Substitutions in a nanobody against a bacterial SnoaL-like protein

The starting design was a nanobody of 112 residues that lay across the helices and neighbouring loops of its target, a bacterial SnoaL-like domain-containing protein. All structures here were computed, and every statement about binding rests on a prediction rather than a measurement. Residues are numbered sequentially along each chain, not by an antibody scheme.

Target sequence: MKRKEFIRQLLRCVDARDAGTFLAFLSNDVTFRFGNSEAVRGKAEVHTVVDLFFQSIRSLRHDILEQWEQGDASICHGLVTYTRVDSSTLTVPFANIFNFKDELISEYYIFADVSELHKAPQLAHPTK

Starting nanobody: EVQLVESGGGLVQAGGSLRLSCVASGISLSSDHLAWYRQPPGNERDWVATITRKRTEYADSVKGRFTVSRDNAKNTLYLQMNSLEPEDTATYYCWDIDYNIWGQGTLVTVSS

A model of the two together, with the target as the first chain:
């Protein structure tokens, strides 16, 4: 119960594009991975990569459809809508896997296909 | 009404100490995820520390100098700040993450 609300609060901080406040949800040694990108470790590195991603879009919004818990693992899935800097949108399914240690998130894995987010002209996909 | 009220800020010379308090009313802090943040003048709000029922976490810049604690009988969160540096100058805020409630802040000024 409390853990599901904790995750919803974390996603509200993400939707506000507030890279600083979501750090309070994470352990200092957190492992974070977004899609196919290389995992990063530690709050400072997570803050940097997440802030760069927020700068690459105008906004985002998560709509959680379901959440599950088993032990220290939590899963949520739903739809995420990104608004590009040109005001066009992309809506894709997402899933997040969280592992907790001492009531903080120690692992945060994001599964979403954002290959279409930064298309045209195609030279390279931005890093997250 | 639900409130968090910080106190204990002020002017202190480098090397000095201060203890900040954050008193809650209308809610119990006893099992909540609680954090201290600070906003240096002209800058964004920075994470300082988090406390859960089971652990504390600190930003690298304050580790070893700052200690967060909770007194459930007084419904109060504390931040003990030792070996203060001019870079610690900021408005300090407490945050109850579970209820998404922030205090109004208390100013700490560390002179060189």
């Amino acid at each position: 119960m409390k853990r599901k609300e904790f995750i919803r609060q974390l996603l509200r901080c993400v939707d506000a594009r507030d890279a600083g406040t979501f750090l309070a949800f994470l352990s200092n040694d957190v492992t974070f991975r977004f899609g196919n990108s290389e995992a990063v470790r530690g709050k400072a590195e997570v803050h940097t990569v997440v802030d760069l991603f927020f700068q690459s879009i105008r906004s985002l919004r998560h709509d959680i459809l379901e959440q599950w818990e088993q032990g220290d693992a939590s899963i949520c899935h739903g739809l995420v809508t990104y608004t590009r800097v040109d005001s066009s949108t992309l809506t894709v399914p997402f899933a997040n896997i969280f592992n907790f240690k001492d009531e903080l998130i120690s692992e945060y894995y994001i599964f979403a296909d954002v290959s279409e987010l930064h298309k045209a002209p195609q030279l390279a996909h931005p890093t997250k | 009404e639900v409130q968090l009220v910080e106190s204990g800020g002020g002017l202190v010379q480098a090397g000095g100490s201060l203890r900040l308090s954050c008193v809650a009313s209308g809610i119990s802090l006893s099992s909540d995820h609680l954090a201290w943040y600070r906003q240096p003048p002209g800058n964004e709000r920075d994470w300082v520390a988090t406390i859960t029922r089971k652990r504390t976490e600190y930003a690298d810049s304050v580790k070893g100098r700052f200690t967060v604690s909770r007194d459930n009988a007084k419904n109060t969160l504390y931040l003990q700040m030792n070996s203060l540096e001019p870079e610690d100058t900021a408005t300090y805020y407490c945050w109850d993450i579970d209820y998404n409630i922030w205090g109004q802040g208390t100013l700490v000024t560390v002179s060189s």

The nanobody's CDR3 and framework residues Y37, W47 and W102 covered a helical patch around target T21, A24 and F25. Its CDR2 reached the target loops at S27, N28, D102 and E103, while H33 in CDR1 lay against target F6 and E103. Each mutant was made from, and compared with, the best design so far, called the parent. All substitutions were in the nanobody.

The mutant D32S/W95F/I97R/N100H altered D32 in CDR1, which had no lasting contact, and three CDR3 residues. W95 had rested on target C13, T21, A24 and F25, I97 on A24 and F25, and N100 had hydrogen-bonded to Q9. The set was predicted to be strongly deleterious, and no reliable complex emerged. A charged arginine facing a nonpolar patch was one plausible cause.

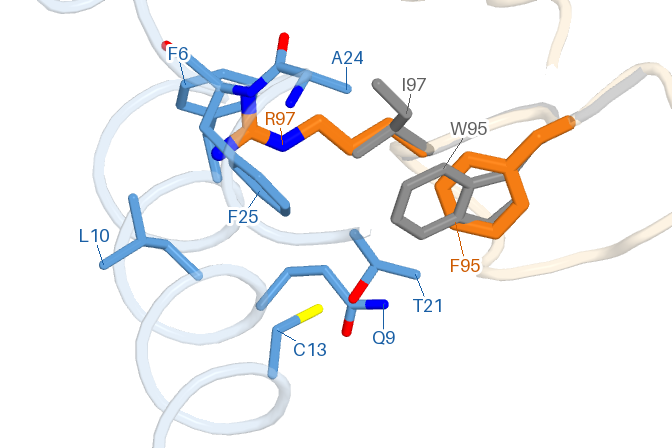
W95F and I97R, overlaid on the parent's pose near target C13, T21, A24 and F25, with old side chains gray, new ones orange and target residues blue. Here and below, any dashes link polar atoms that lie close in one sampled model; the text follows the consensus of the predictions, so the two can differ.

T50I/I97Y/N100E changed the same I97 and N100, along with T50 in CDR2, which had only grazed target A24, K43 and L104. Predicted affinity was far lower, and the model could not place the nanobody with confidence. Tyrosine may have been too bulky for the space beside target F25.

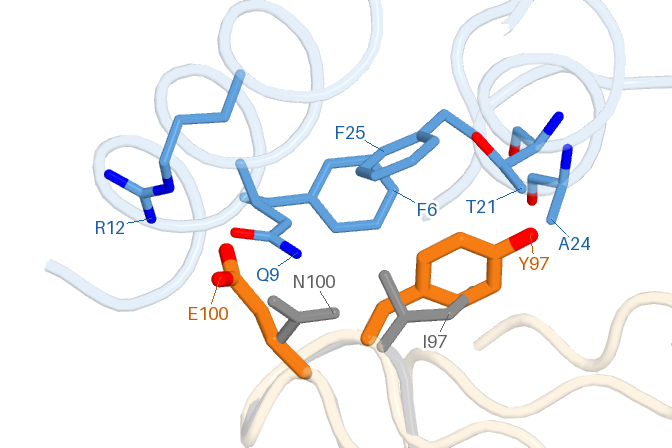
I97Y and N100E, overlaid on the parent's pose near target Q9, R12, A24 and F25.

In S31D/Y58L, the old S31 of CDR1 had made no regular contact, and Y58 of CDR2 had bonded through its backbone to target N28. This mutant was expected to be a stronger binder and became the parent. L58 kept the bond, and D31 added a backbone hydrogen bond to target K2. An acidic residue near that lysine may have helped, though the two substitutions were not separated.

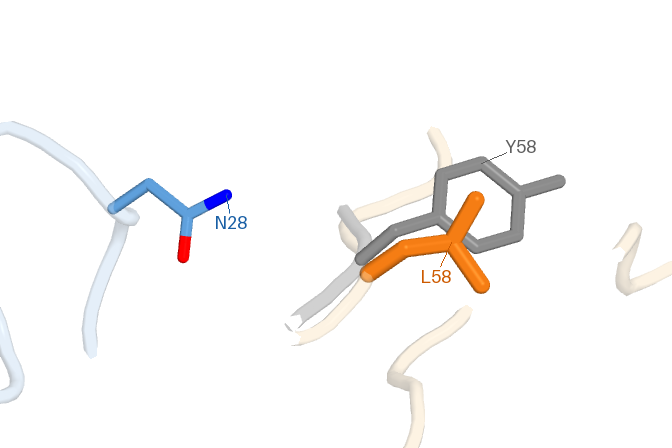
Y58L beside target N28.

S28D/R53S/R55S/Y99R replaced two CDR2 arginines, along with S28 and Y99, which had no stable contacts. R53 had formed a salt bridge with target E103 and R55 with D102, although R55 also sat near the positive target K101. The combination was predicted to be beneficial and was carried forward. S55 hydrogen-bonded to the backbone of target D102, S53 just brushed E103, and D28 and R99 stayed free. Nanobody K54 gained contact with target E103 and D98 a backbone bond to Q9, while N100 stopped leaning on Q9. Less repulsion from K101 and a closer fit to the loop may have outweighed the lost salt bridges.

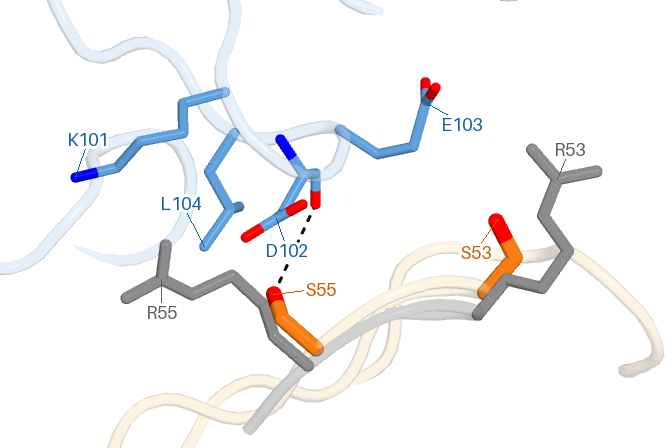
R55S and R53S beside target K101, D102, E103 and L104.

S55L/E57N/D98H touched three polar contacts: S55 with target D102, E57 with N28, and D98 with K2 and Q9. E57 had also lain along target S27 and L104. The mutant was expected to be a much weaker binder and had no dependable pose. Leucine lacks serine's hydroxyl, and asparagine may have been too short to replace glutamate.

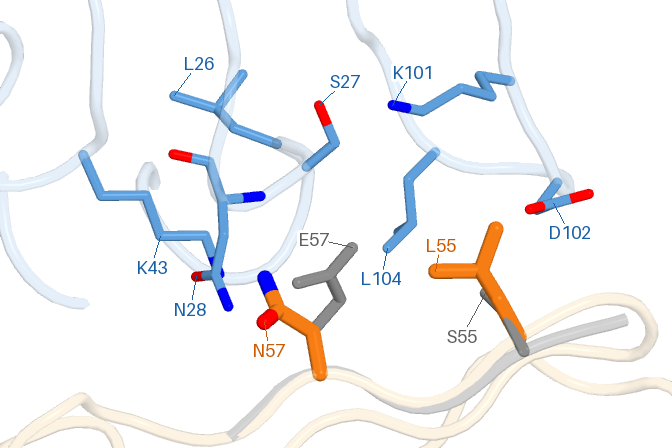
E57N and S55L, overlaid on the parent's pose near target S27, N28, D102 and L104.

W95H/I97L/D98V reworked CDR3, where W95 had covered target C13, T21, A24 and F25, I97 had touched F6, A24 and F25, and D98 had formed a salt bridge with K2. Predicted affinity was higher, making this the new parent. V98 settled against target K2, E5 and F6, L97 kept A24 and F25, and H95 only skimmed T21. Nanobody N100 again leaned on target Q9, while Y37 lost its bonds to the G20 and T21 backbone. Valine may have suited the nonpolar F6 and the acidic E5 better than aspartate had. The large tryptophan was evidently dispensable in this combination.

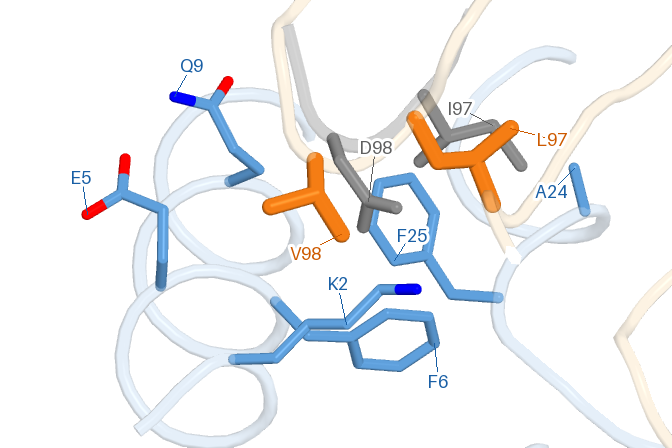
I97L and D98V beside target K2, E5, F6, A24 and F25.

S55R/H95S/V98Y restored arginine in place of the serine bonded to target D102, shrank the histidine near T21, and enlarged the valine on K2, E5 and F6. Together these were predicted to be highly deleterious. R55 regained its salt bridge, S95 made no lasting contact, and Y98 touched K2 and F6 but not E5. The nanobody lost its D31 bond to target K2, its T52 bond to D102 and its N100 packing against Q9. Those losses suggested a shifted fit, for which new framework contacts at target T21 and L23 did not compensate.

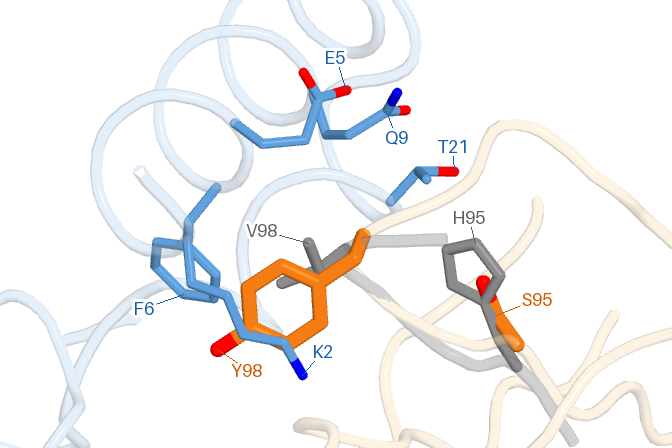
V98Y and H95S beside target K2, E5, F6 and T21.

T52S/N100R changed a CDR2 threonine that had bonded to the target D102 backbone and pressed against E103 and L104, and an asparagine that now touched Q9 and bonded to R12. Predicted affinity fell sharply, with no trustworthy pose. Serine keeps the hydroxyl but lacks the methyl group that may have filled space by L104, and arginine probably faced repulsion from R12.

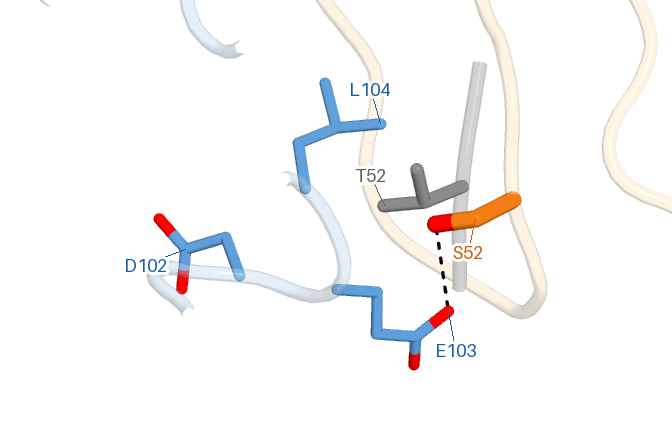
T52S beside target D102, E103 and L104.

In the parent of T50I/T52R/S53T/V98H, T50 bonded to the target A24 backbone and touched L104. T52 held the D102 loop, S53 grazed E103, and V98 lay on K2, E5 and F6. A far weaker binder was expected, and its placement was uncertain. Isoleucine could not supply the T50 hydrogen bond, and arginine may have crowded the loop.

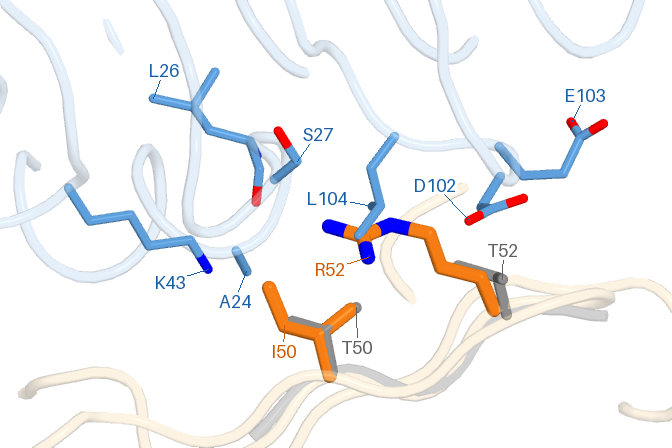
T52R and T50I, overlaid on the parent's pose near target A24, D102, E103 and L104.

D31G/L97M/N100R replaced residues that had contacted target K2, A24 and F25, and Q9 and R12, respectively. It was predicted to be markedly deleterious. G31 lost the bond to K2, M97 reached F6 as well as A24 and F25, and R100 bonded to Q9 but brought its positive charge close to R12. Nanobody Y37 gained a bond to target T21 as W102 lost contact with it. The missing K2 bond and the charge repulsion were the likeliest costs.

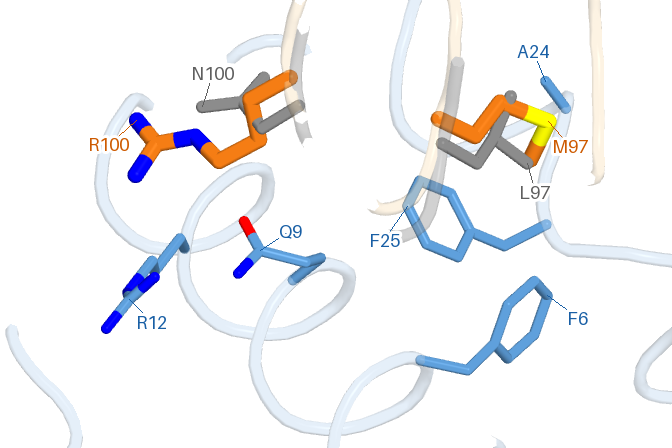
L97M and N100R beside target F6, Q9, R12, A24 and F25.

D31Q/E57D/N100H altered the partners of target K2 and R12 and shortened E57, which in this parent both bonded to the N28 backbone and formed a salt bridge with K43. Predicted affinity was much lower, and no convincing complex formed. Aspartate keeps the charge but may not have reached both partners.

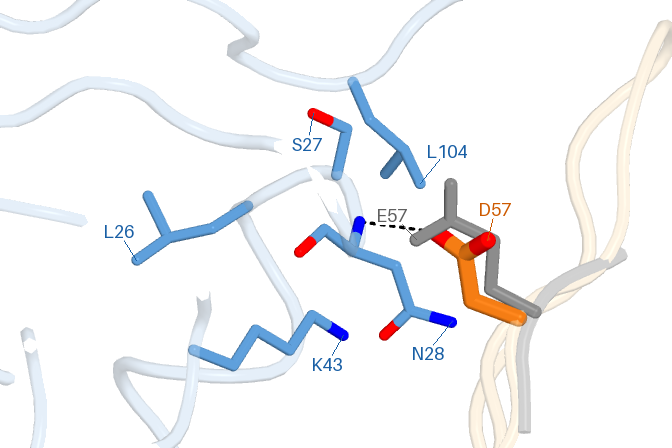
E57D beside target S27, N28, K43 and L104.

T52V/S53D/L97Y changed the threonine bonded to target D102, the serine near E103 and the leucine on A24 and F25. This mutant was expected to bind far more weakly, and its pose was unresolved. Valine mimics threonine's shape without its hydroxyl, aspartate would face an acidic loop, and tyrosine again added bulk at 97. Any of these could have been responsible.

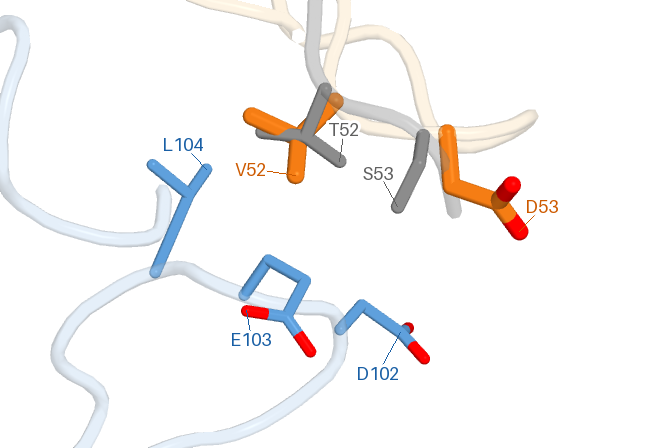
T52V and S53D, overlaid on the parent's pose near target D102, E103 and L104.

D31E/S55G/L58A/L97F spanned all three CDRs, at residues that had touched target K2, D102, N28, and A24 and F25, in that order. The predicted effect was severely deleterious, leaving no credible pose. Glycine removed the hydroxyl at 55, and phenylalanine, like tyrosine, may have been too large at 97.

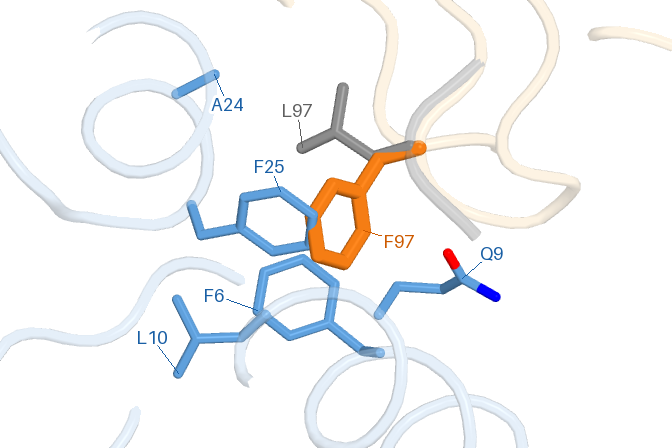
L97F, overlaid on the parent's pose near target F6, A24 and F25.

T50L/S53E replaced the threonine bonded to target A24 and the serine at the edge of E103. Predicted affinity dropped steeply, and the nanobody was not reliably positioned. The likely problems were a lost hydrogen bond and a negative charge beside target D102 and E103.

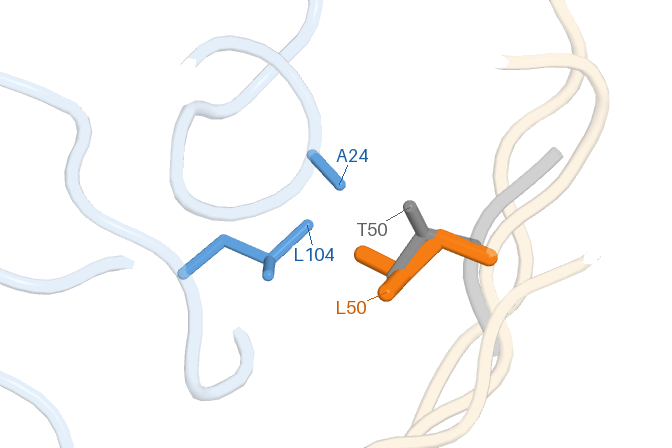
T50L beside target A24 and L104.

S55F/E57L put hydrophobic side chains where serine had bonded to target D102 and glutamate to N28 and K43. A much weaker binder was expected, with no well-defined pose. Neither new side chain could form hydrogen bonds, which these polar loops appeared to require.

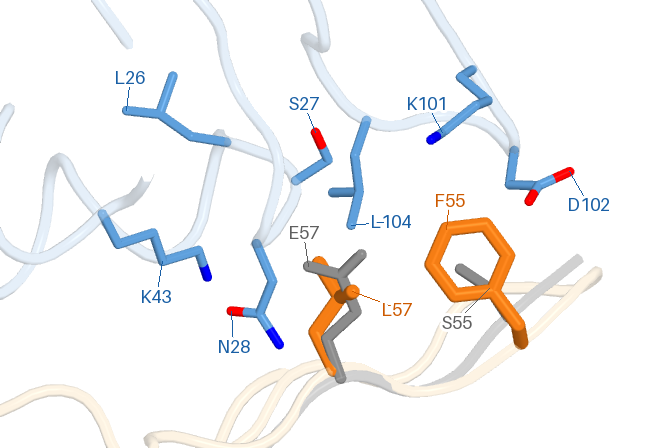
E57L and S55F, overlaid on the parent's pose near target N28, K43, D102 and L104.

H33Y/A35G/T52R/L97Y altered H33, which had lain against target F6 and bonded to the E103 backbone, and A35, which had brushed A24. It also changed T52 at the D102 loop and L97 on A24 and F25. The set was predicted to be strongly deleterious, and the docking was uncertain. T52R and L97Y had both appeared in other poorly ranked mutants, so little could be inferred about the CDR1 changes.

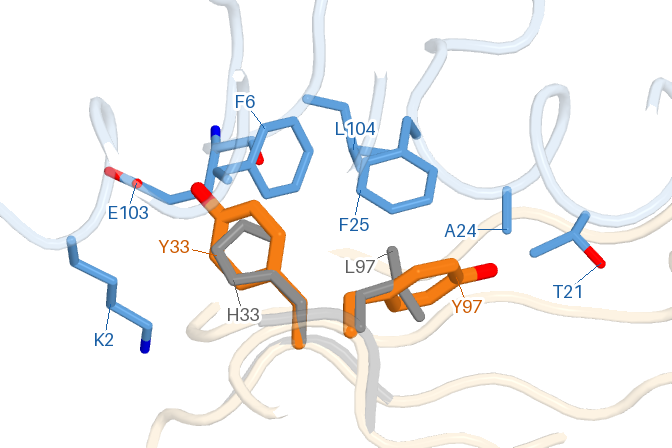
H33Y and L97Y, overlaid on the parent's pose near target F6, A24, F25 and E103.

L58F/L97M exchanged two leucines, one bonded through its backbone to target N28 and the other resting on A24 and F25. Predicted affinity was lower. F58 kept the backbone bond and M97 added contact with target F6, so the contacts did not explain the decline.

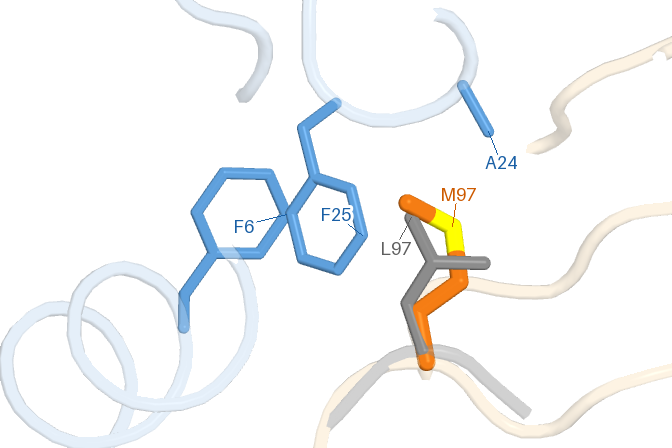
L97M beside target F6, A24 and F25.

H33K/T50L replaced the histidine between target F6 and E103 and the threonine bonded to A24. The pair was predicted to be highly deleterious and gave no reliable pose. Lysine may have fitted poorly beside target F6 and K2, though losing the T50 hydroxyl could have been enough.

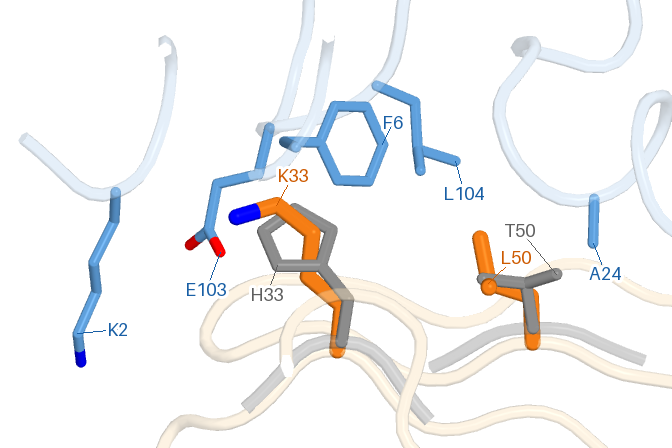
H33K and T50L beside target K2, F6, A24, E103 and L104.

E57W/N100Q changed the glutamate linking target N28 and K43 and lengthened the asparagine at Q9 and R12. It was expected to be a far weaker binder, and the model found no secure placement. Tryptophan removed the salt bridge and probably crowded the loop.

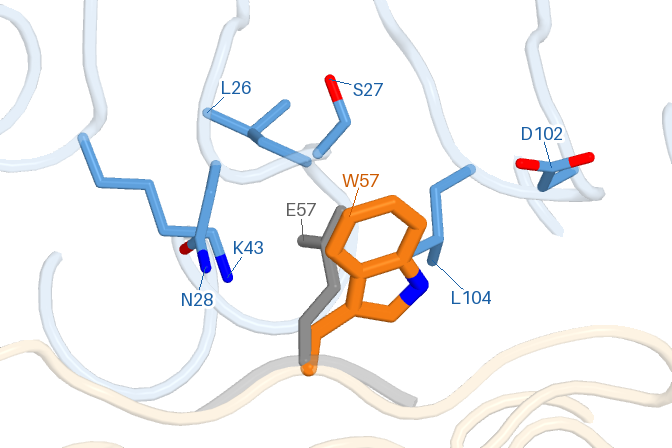
E57W, overlaid on the parent's pose near target S27, N28, K43 and L104.

The best design overall was the one produced by W95H/I97L/D98V, carrying S28D/S31D/R53S/R55S/Y58L/W95H/I97L/D98V/Y99R relative to the start. Its predicted affinity was far higher than that of the starting nanobody, and its interface was modelled with confidence.

Final nanobody: EVQLVESGGGLVQAGGSLRLSCVASGIDLSDDHLAWYRQPPGNERDWVATITSKSTELADSVKGRFTVSRDNAKNTLYLQMNSLEPEDTATYYCHDLVRNIWGQGTLVTVSS

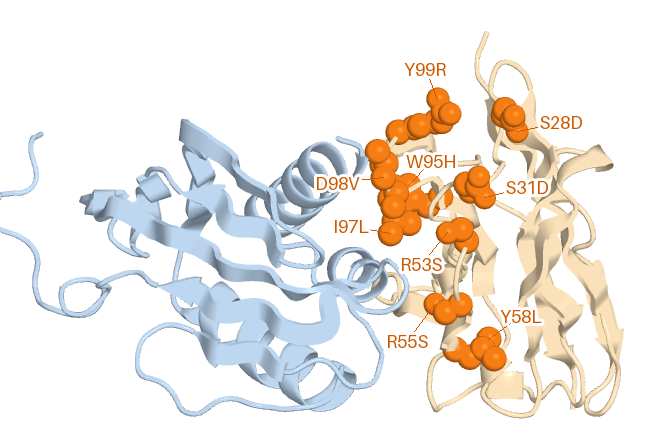
The whole final complex, with the target pale blue, the nanobody pale orange and side chains that differ from the start shown as orange spheres.

Since every mutant combined substitutions, the preferences at single positions remained inferences. On the target's helices, the predictions favored compact aliphatic side chains, with nanobody L97 on target A24 and F25 and V98 on K2, E5 and F6. Nanobody D31 near target K2, H33 between F6 and E103, and the neutral N100 at Q9 and R12 bordered that patch. The framework supported it through Y37, W47 and W102 around target T21 and A24, and through an R45 salt bridge to D18.

In CDR2, the predictions favored small hydroxyl-bearing residues that could bond to the target's backbone: T50 at A24, and T52 and S55 at D102. They also favored a glutamate at 57, long enough to reach both target N28 and K43. Every mutant that replaced nanobody H33, T50, T52, E57 or N100 was predicted to bind much more weakly. The other changes to avoid were aromatic or charged side chains at 97, acids at 53 beside the target's acidic loop, hydrophobic groups at 55, and a positive charge facing target R12.